An arginine stands among greasy leucines and a methionine on a helix of DcuS, a bacterial sensor protein. Beside that helix, strands lined with valine and isoleucine extend the site, and polar loops form its rim. Our starting point is a 93-residue minibinder with three helices.

Target sequence: GHMGLEPYEISTLFEQRQAMLQSIKEGVVAVDDRGEVTLINDAAQELLNYRKSQDDEKLSTLSHSWSQVVDVSEVLRDGTPRRDEEITIKDRLLLINTVPVRSNGVIIGAISTFRDKT

Starting binder: SEEEEREEARRFEKLIEEEDRREDREDPSDEELRREIRDQLAIARRAFNRIRRSGGGDYSNFYEDGGYSLTELLVIFLIRFTRLLRRYLRRNQ

The predicted pose of the binder on its target:
């Protein structure tokens, strides 16, 4: 009938979204409202020297490691952005900004974007 | 080019706000949803191409005005785009 998007169209849209995210030169890590990592792009993996055993890495392990690096709790609690934080990870100095993600005024998560300052 | 980036960020910010309002509406028809998805993707591609031209976006001075960077807005938009697609998939269940 009059159905809407075909499965291949939906797949294509997800692929386009993924391609755009993976082409961003800054590292991107997103968390949900509980602080669990839901998204990490290629630049973030490279900058964090994150081990990509392709299918081995669990998001829960990454969430724990990320919470040790960036405290997102304040952003998730009241939406106060954290700007221009400098954090050293191994031999890299990163400039990190963390902002809330909102839907209808409700905080549904946060994103951290970062780049190498050297 | 900083002025161009600020202008694009404002446009993108408006789109995110409009999308918030639309999520509160009644479920759109399948045709409306398809058009919306395509329109949102076209806008995201323009923002992405802009970020690429600026070398990945050194927007540190941009933050001093209290707004979001173009990169942040693009990422927020991509996250919300996934929610839009999931809403569509649930309708087809």
């Amino acid at each position: 009938g009059h159905m809407g998007l075909e499965p291949y169209e939906i797949s294509t849209l997800f692929e386009q979204r993924q391609a755009m995210l993976q082409s961003i030169k800054e590292g991107v890590v997103a968390v949900d409202d509980r602080g669990e990592v839901t998204l990490i792009n290629d630049a973030a993996q490279e900058l964090l020297n994150y081990r990509k055993s392709q299918d081995d890495e669990k998001l829960s392990t990454l969430s724990h490691s990320w919470s040790q690096v960036v405290d997102v709790s304040e952003v998730l609690r009241d939406g106060t952005p954290r700007r221009d934080e400098e954090i050293t990870i191994k031999d890299r100095l990163l400039l990190i900004n963390t902002v809330p993600v909102r839907s209808n005024g409700v905080i549904i998560g946060a994103i951290s974007t970062f780049r190498d300052k050297t | 080019s900083e002025e161009e980036e600020r202008e694009e960020a404002r446009r993108f910010e408006k789109l995110i706000e409009e999308e918030d309002r639309r999520e509160d509406r009644e479920d759109p028809s399948d045709e409306e949803l398809r058009r919306e998805i395509r329109d949102q993707l076209a806008i995201a591609r323009r923002a992405f191409n802009r970020i690429r031209r600026s070398g990945g976006g050194d927007y540190s001075n941009f933050y001093e005005d209290g707004g979001y960077s173009l990169t942040e807005l693009l990422v927020i938009f991509l996250i919300r785009f996934t929610r839009l697609l999931r809403r569509y998939l649930r309708r087809n269940q």

Nothing here is measured: the structures and all effects on binding come from a model. Changes are always in the binder. Each mutant is built from and compared with the reference, the best design up to that point, which at first is the starting binder.

## Mutant 1: D24S + R34E + D58G

What happens when helix 1, helix 2 and a loop change together?

Result: Predicted affinity increases, and this becomes the reference. S24 touches target N104 where the aspartate made a hydrogen bond. E34 still rests on target G4 and L5, without the arginine's backbone hydrogen bond to G4 or salt bridge to E9. G58 gives up a salt bridge to target R115. These losses don't explain the gain, and this mutant cannot tell us which change earns it.

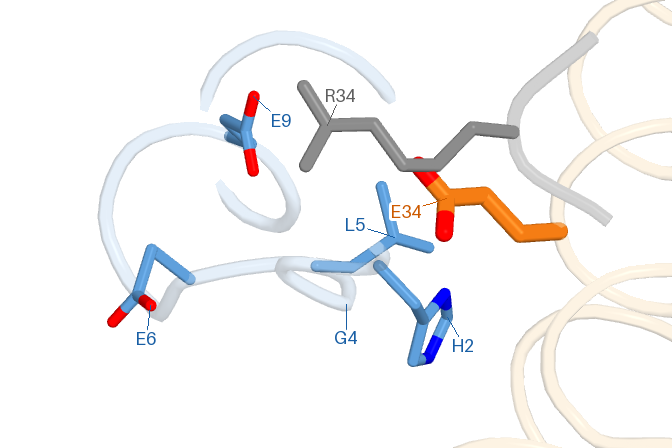
R34E near target G4, L5 and E9, with the old side chain in gray, the new one in orange and target residues in blue. In every panel, a dashed line is a polar contact in that particular model; the text follows the consensus of the predictions, so the two can differ.

## Mutant 2: Y68D

Can an acid replace this loop tyrosine?

Result: The mutant ranks worse and is set aside. The tyrosine covers target V99, whereas the aspartate forms a salt bridge with target R83, which loses its hydrogen bond to the backbone of binder G67. An exposed charge pair probably cannot repay the loss of hydrophobic cover.

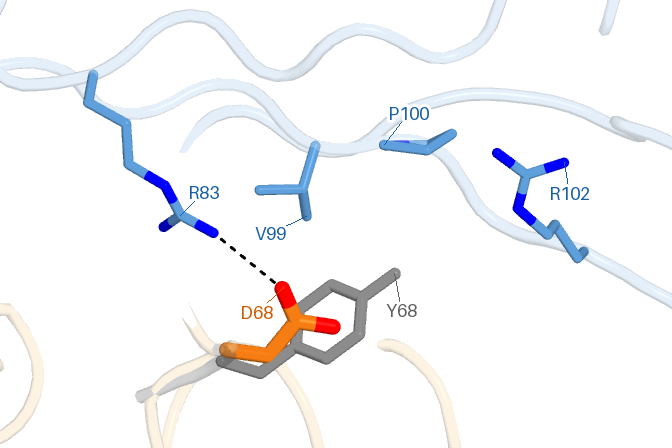
Y68D with target R83 and V99.

## Mutant 3: I76L

Does moving a side-chain branch matter in helix 3?

Result: The modelled interaction gets stronger, so I76L is carried forward. Isoleucine only grazes target V101 and I111, while leucine settles against both, and binder I79 gains contact with I111 too. Branching farther from the backbone seems to suit these strand residues, at least in this background.

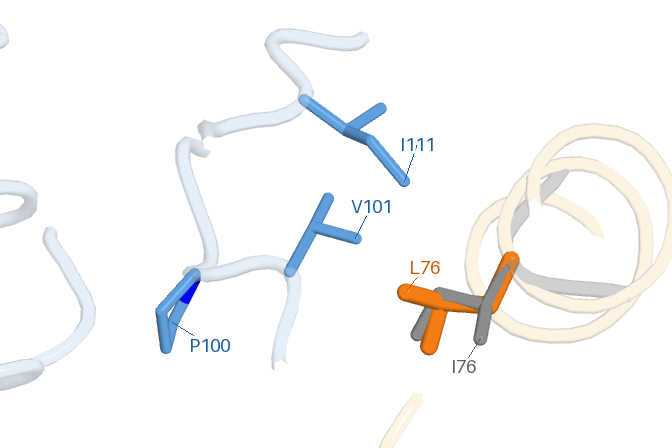
I76L with target V101 and I111.

## Mutant 4: E34R

What if position 34 in helix 2 returns to arginine?

Result: Predicted affinity decreases sharply, and E34 stays. Both side chains lie against target G4 and L5, but the arginine does not recover its original salt bridge to E9. Elsewhere, binder T71 loses its hydrogen bond to target E26. The local contacts don't explain the drop, though it suggests that R34E contributes to the first mutant's gain.

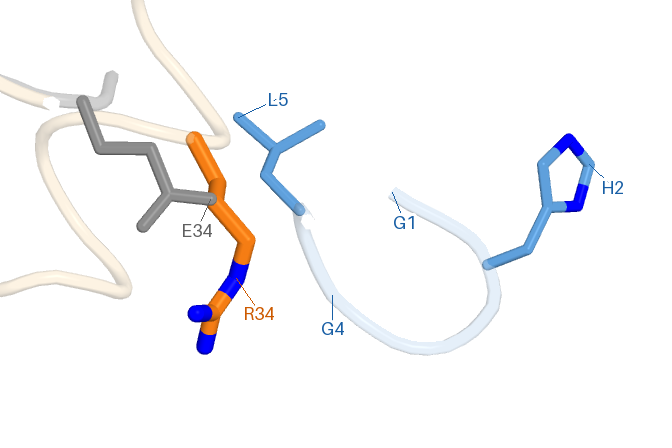
E34R with target G4 and L5.

## Mutant 5: I79V

How much does one methyl group count in helix 3?

Result: By the model, this mutant is much less likely to bind, so I79 is kept. Isoleucine presses against target V101 and I111, while valine merely brushes them and nearby A30 and L39. The shorter side chain probably leaves this hydrophobic patch underfilled. Binder T71 also loses hold of target E26.

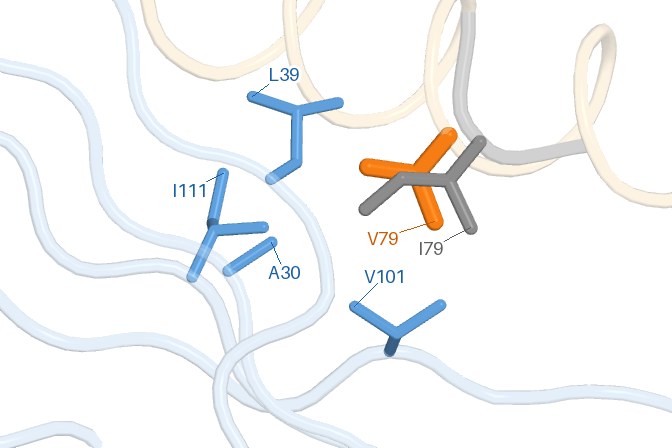
I79V with target A30, L39, V101 and I111.

## Mutant 6: R38Y

How does an aromatic ring compare with a charge in helix 2?

Result: The ranking is about the same, and the reference stands. Arginine forms a salt bridge with target E9, while tyrosine leans on L5 and L13. Contact with target L13 also passes from binder L41 to L85. One kind of interaction appears to offset the other.

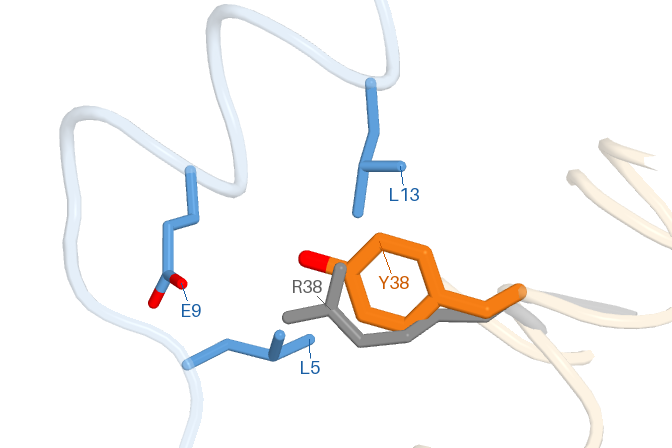
R38Y with target L5, E9 and L13.

## Mutant 7: E31H + T71R + L85I

What comes of one change in helix 2 and two in helix 3?

Result: The mutant ranks far worse and is dropped. In the reference, E31 touches target H2, T71 hydrogen-bonds to E26, and L85 meets F14. The model cannot place the mutant reliably, so there are no new contacts to read. A long arginine may not fit the threonine's space, but the three effects cannot be separated.

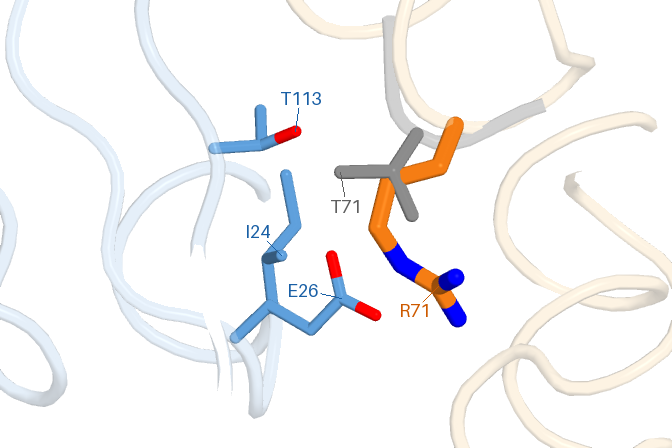
T71R with target I24, E26 and T113.

## Mutant 8: R45Q + I51V + V75I

How do two smaller side chains in helix 2 combine with a larger one in helix 3?

Result: The modelled interaction gets weaker, and none is kept. Q45 lacks the arginine's hydrogen bond to target Q16 and hardly reaches M20. Position 51 makes no lasting contact either way, and I75 meets target V28 and I111 just as valine does. The losses at 45 are a plausible cause, but binder T71 also parts from target E26.

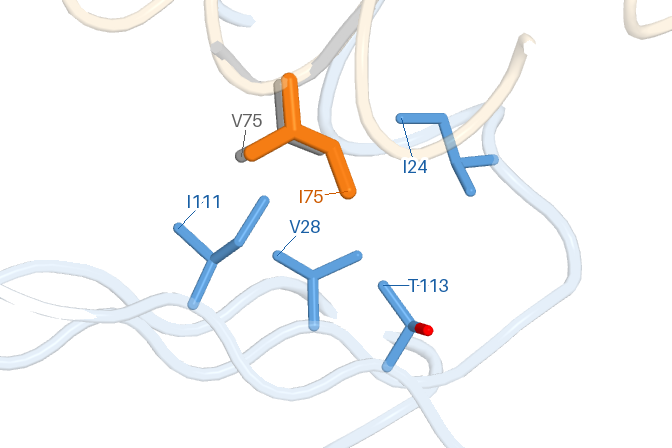
V75I with target V28 and I111.

## Mutant 9: D20E + E31H + Y63L

What do changes in helix 1, helix 2 and the loop after it add up to?

Result: Predicted affinity is essentially unchanged, so the reference stays. Either acid at 20 only skims target R102 and N104. H31 gives up contact with target H2, and L63 loses the tyrosine's contacts with R83 and N97. These rim contacts look dispensable here, which shifts suspicion in mutant 7 toward T71R or L85I.

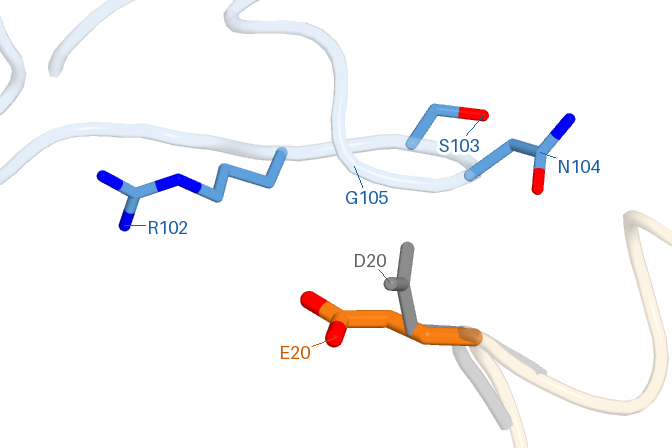
D20E with target R102 and N104.

## Mutant 10: I37L

What does swapping isoleucine for leucine do in helix 2?

Result: This mutant is less likely to bind, by the model, and I37 remains. Isoleucine lightly touches target L5 and L13, whereas leucine grazes only L5. Binder I79 also loses contact with target I111. A small shift in how the helices sit may be responsible, a reminder that the same swap can behave differently at different positions.

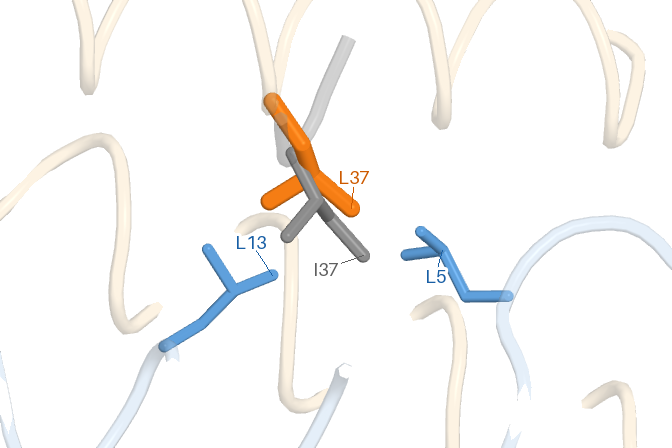
I37L with target L5 and L13.

## Mutant 11: E23I + E34D + N61Q

What follows from a hydrophobe in helix 1, a shorter acid in helix 2 and a longer amide in the loop?

Result: Predicted affinity falls steeply, and the set is discarded. Isoleucine cannot make E23's hydrogen bond to target S103. D34 keeps contact with target L5 but not G4, and position 61 stays clear of the target. Binder I79 also comes away from target I111, and T71 loses its hydrogen bond to E26. No single change can take the blame.

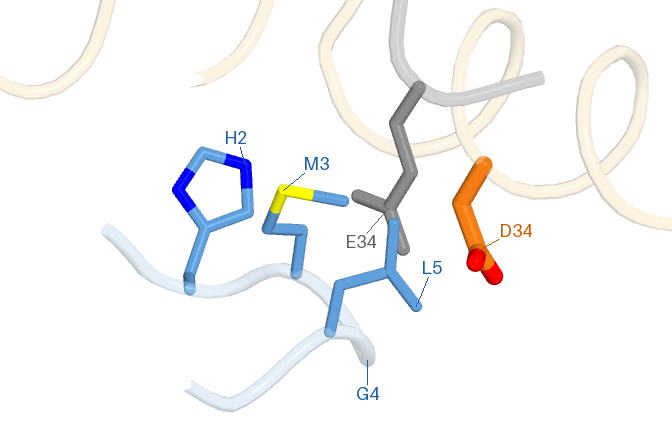
E34D with target G4 and L5.

## Mutant 12: E72R

What does reversing a charge in helix 3 do?

Result: The design ranks far worse, so E72 stays. The glutamate forms a salt bridge with target R83 and lies against V99. With arginine, the model finds no binding position it can trust. The likely reason is that an attraction to target R83 has become a repulsion.

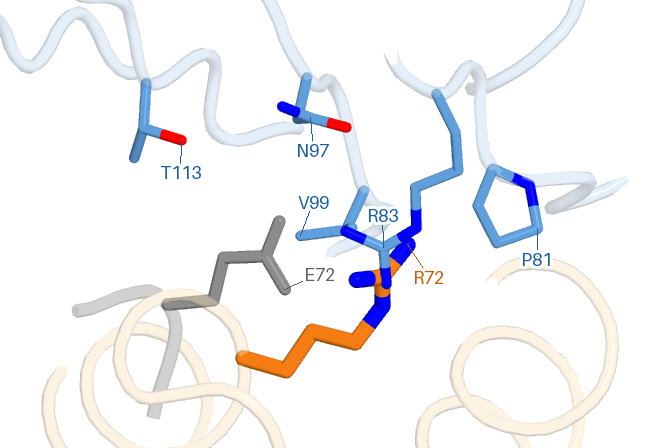
E72R, laid onto the earlier design's pose, with target R83 and V99.

## Mutant 13: N61I + D65E + L76I

What if two loop changes accompany a return to isoleucine at 76?

Result: The modelled interaction holds about level, and the reference is retained. Neither loop position engages the target before or after. I76 keeps contact with target V101 but loses I111, which binder E72 now touches. Leucine's earlier advantage may therefore depend on context, or the loop changes may mask the cost of removing it.

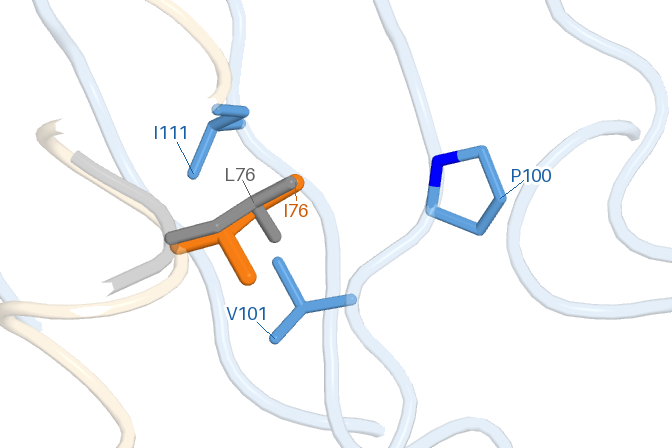
L76I with target V101 and I111.

## Mutant 14: D20E

What does the longer acid in helix 1 do by itself?

Result: The ranking hardly moves, and D20 is kept. Both acids make only glancing contact with target R102 and N104. The extra methylene apparently finds nothing more to grip.

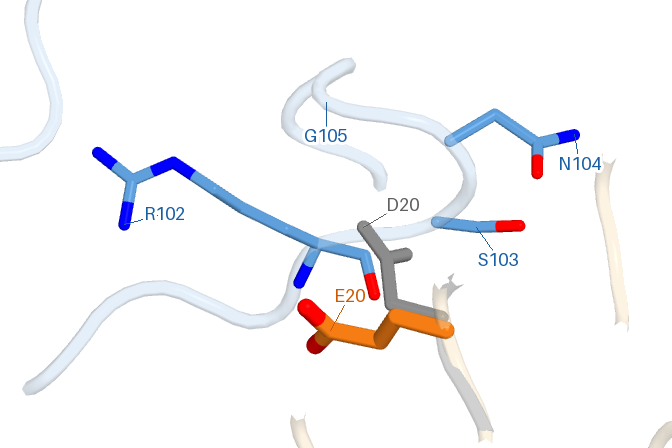
D20E on its own, with target R102 and N104.

## Mutant 15: E31Y + I37K + Y88L

What happens when helix 2 gains a tyrosine and a lysine while helix 3 gives up a tyrosine?

Result: The modelled interaction gets much weaker, and all three are left behind. Y31 adds target M3 to the existing H2 contact, but K37 loses the isoleucine's light touch on L5 and L13. Y88 rests on target G4 and L5 and hydrogen-bonds to the L5 backbone, whereas leucine has no hydroxyl and only brushes L5 and I10. Losing that anchor could be costly, although this mutant does not isolate it.

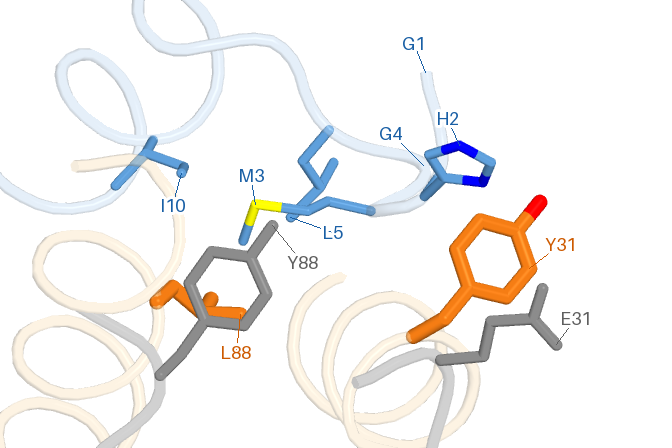
Y88L and E31Y with target H2, M3, G4, L5 and I10.

## Mutant 16: E19A

What is the effect of trimming a helix 1 glutamate to alanine?

Result: The mutant is more likely to bind, by the model, and becomes the reference. Neither residue has a lasting contact with the target, but binder D20 now meets target S103, and binder L78 meets L21. The benefit is presumably indirect: alanine favors helices, and it removes a charge from a very acidic stretch.

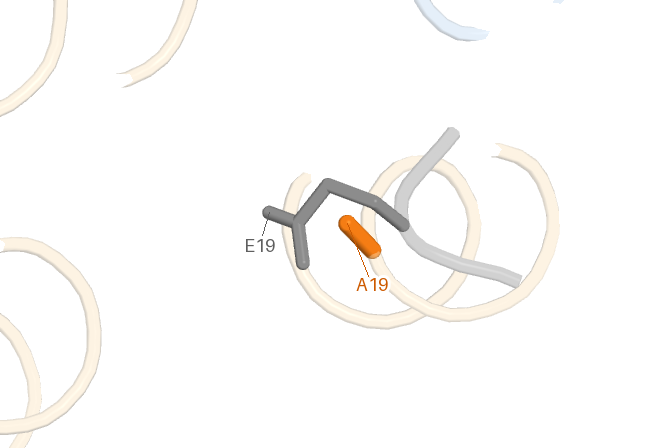
E19A, with no target residue close enough to draw.

## Mutant 17: R38Y

How does tyrosine at 38 in helix 2 fare with A19 in place?

Result: Predicted affinity stays about where it is, and R38 remains. The salt bridge to target E9 is again exchanged for contact with L5 and L13. Two backgrounds now suggest that this position accepts either chemistry.

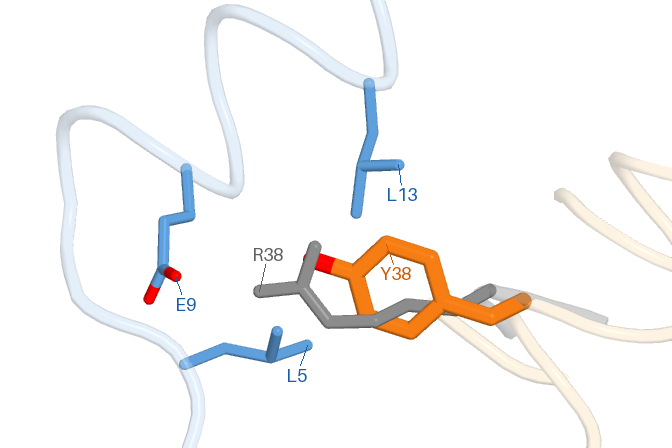
R38Y in the A19 background, with target L5, E9 and L13.

## Mutant 18: F48L + L73N + F81Y

What if both interface phenylalanines change, along with a helix 3 leucine?

Result: This combination ranks far worse and is not kept. L48 in helix 2 still meets target M20 and S23, Y81 in helix 3 still meets L13 and R17, and position 73 stays off the interface. Those contacts don't explain the drop. Asparagine may destabilize helix 3, or the others may fit less snugly; elsewhere, binder I79 loses target I111.

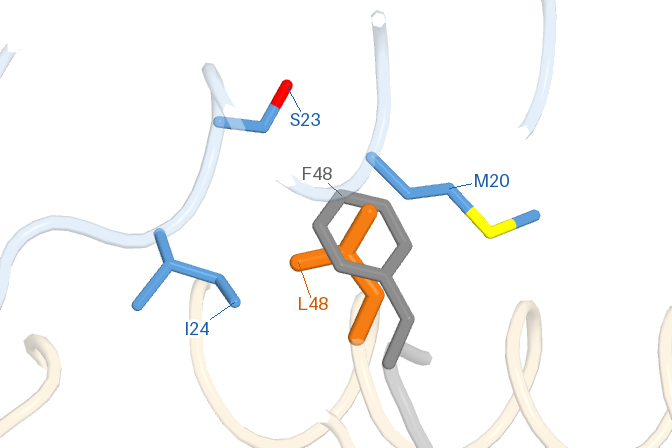
F48L with target M20 and S23.

## Mutant 19: A44V

What does a bulkier residue do at 44 in helix 2?

Result: Predicted affinity decreases, so A44 stays. Valine makes fuller contact with target M20 than alanine does, but binder R38 loses its salt bridge to target E9, and binder L41 loses Q16. The branched side chain may nudge the helix out of place.

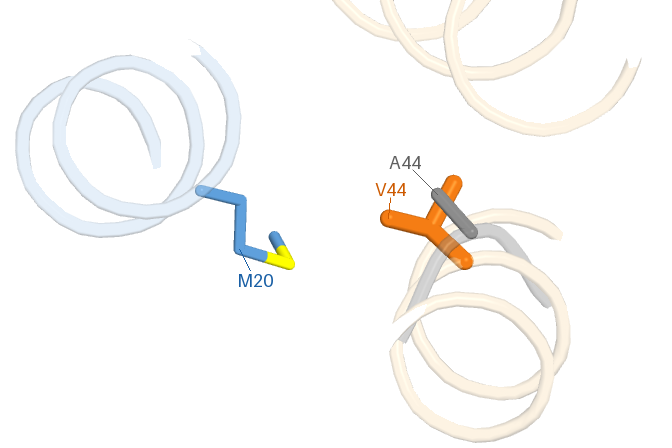
A44V with target M20.

## What this target wants

The best design is mutant 16, which carries E19A + D24S + R34E + D58G + I76L. It ranks far better than the start, and the model is confident in its interface.

Final binder: SEEEEREEARRFEKLIEEADRRESREDPSDEELEREIRDQLAIARRAFNRIRRSGGGGYSNFYEDGGYSLTELLVLFLIRFTRLLRRYLRRNQ

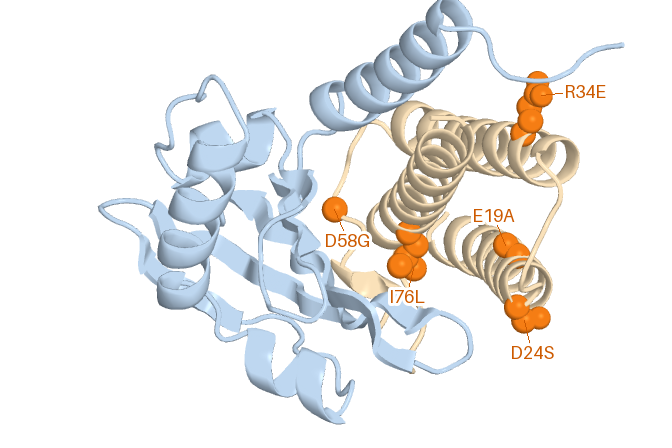
The final complex, with the target in pale blue, the binder in pale orange and side chains that differ from the start as orange spheres.

The predictions favor a well-filled hydrophobic center. Binder V75, L76 and I79 cover target V28, V101 and I111, with the clearest evidence for isoleucine at 79 and a more conditional preference for leucine at 76. Along the target helix, binder L41, F48, L78 and F81 lie against L13, R17, M20 and L21, while binder T82 hydrogen-bonds to R17, though none of these is tested alone.

Around that center, the model favors an acid at binder position 72 facing target R83, tyrosine at 68 over target V99, and glutamate over arginine at 34. It also prefers isoleucine at 37 and alanine at 19 and 44. Binder T71 beside target E26 and Y88 on target L5 look worth preserving, on less direct evidence. Position 38 accepts arginine or tyrosine, and 20 accepts either acid.

The changes to avoid, by these predictions, are a positive charge at 34 or 72, a shorter side chain at 79, an aspartate at 68 and extra bulk at 44. A new contact is no guarantee of a predicted gain, so check what it displaces elsewhere.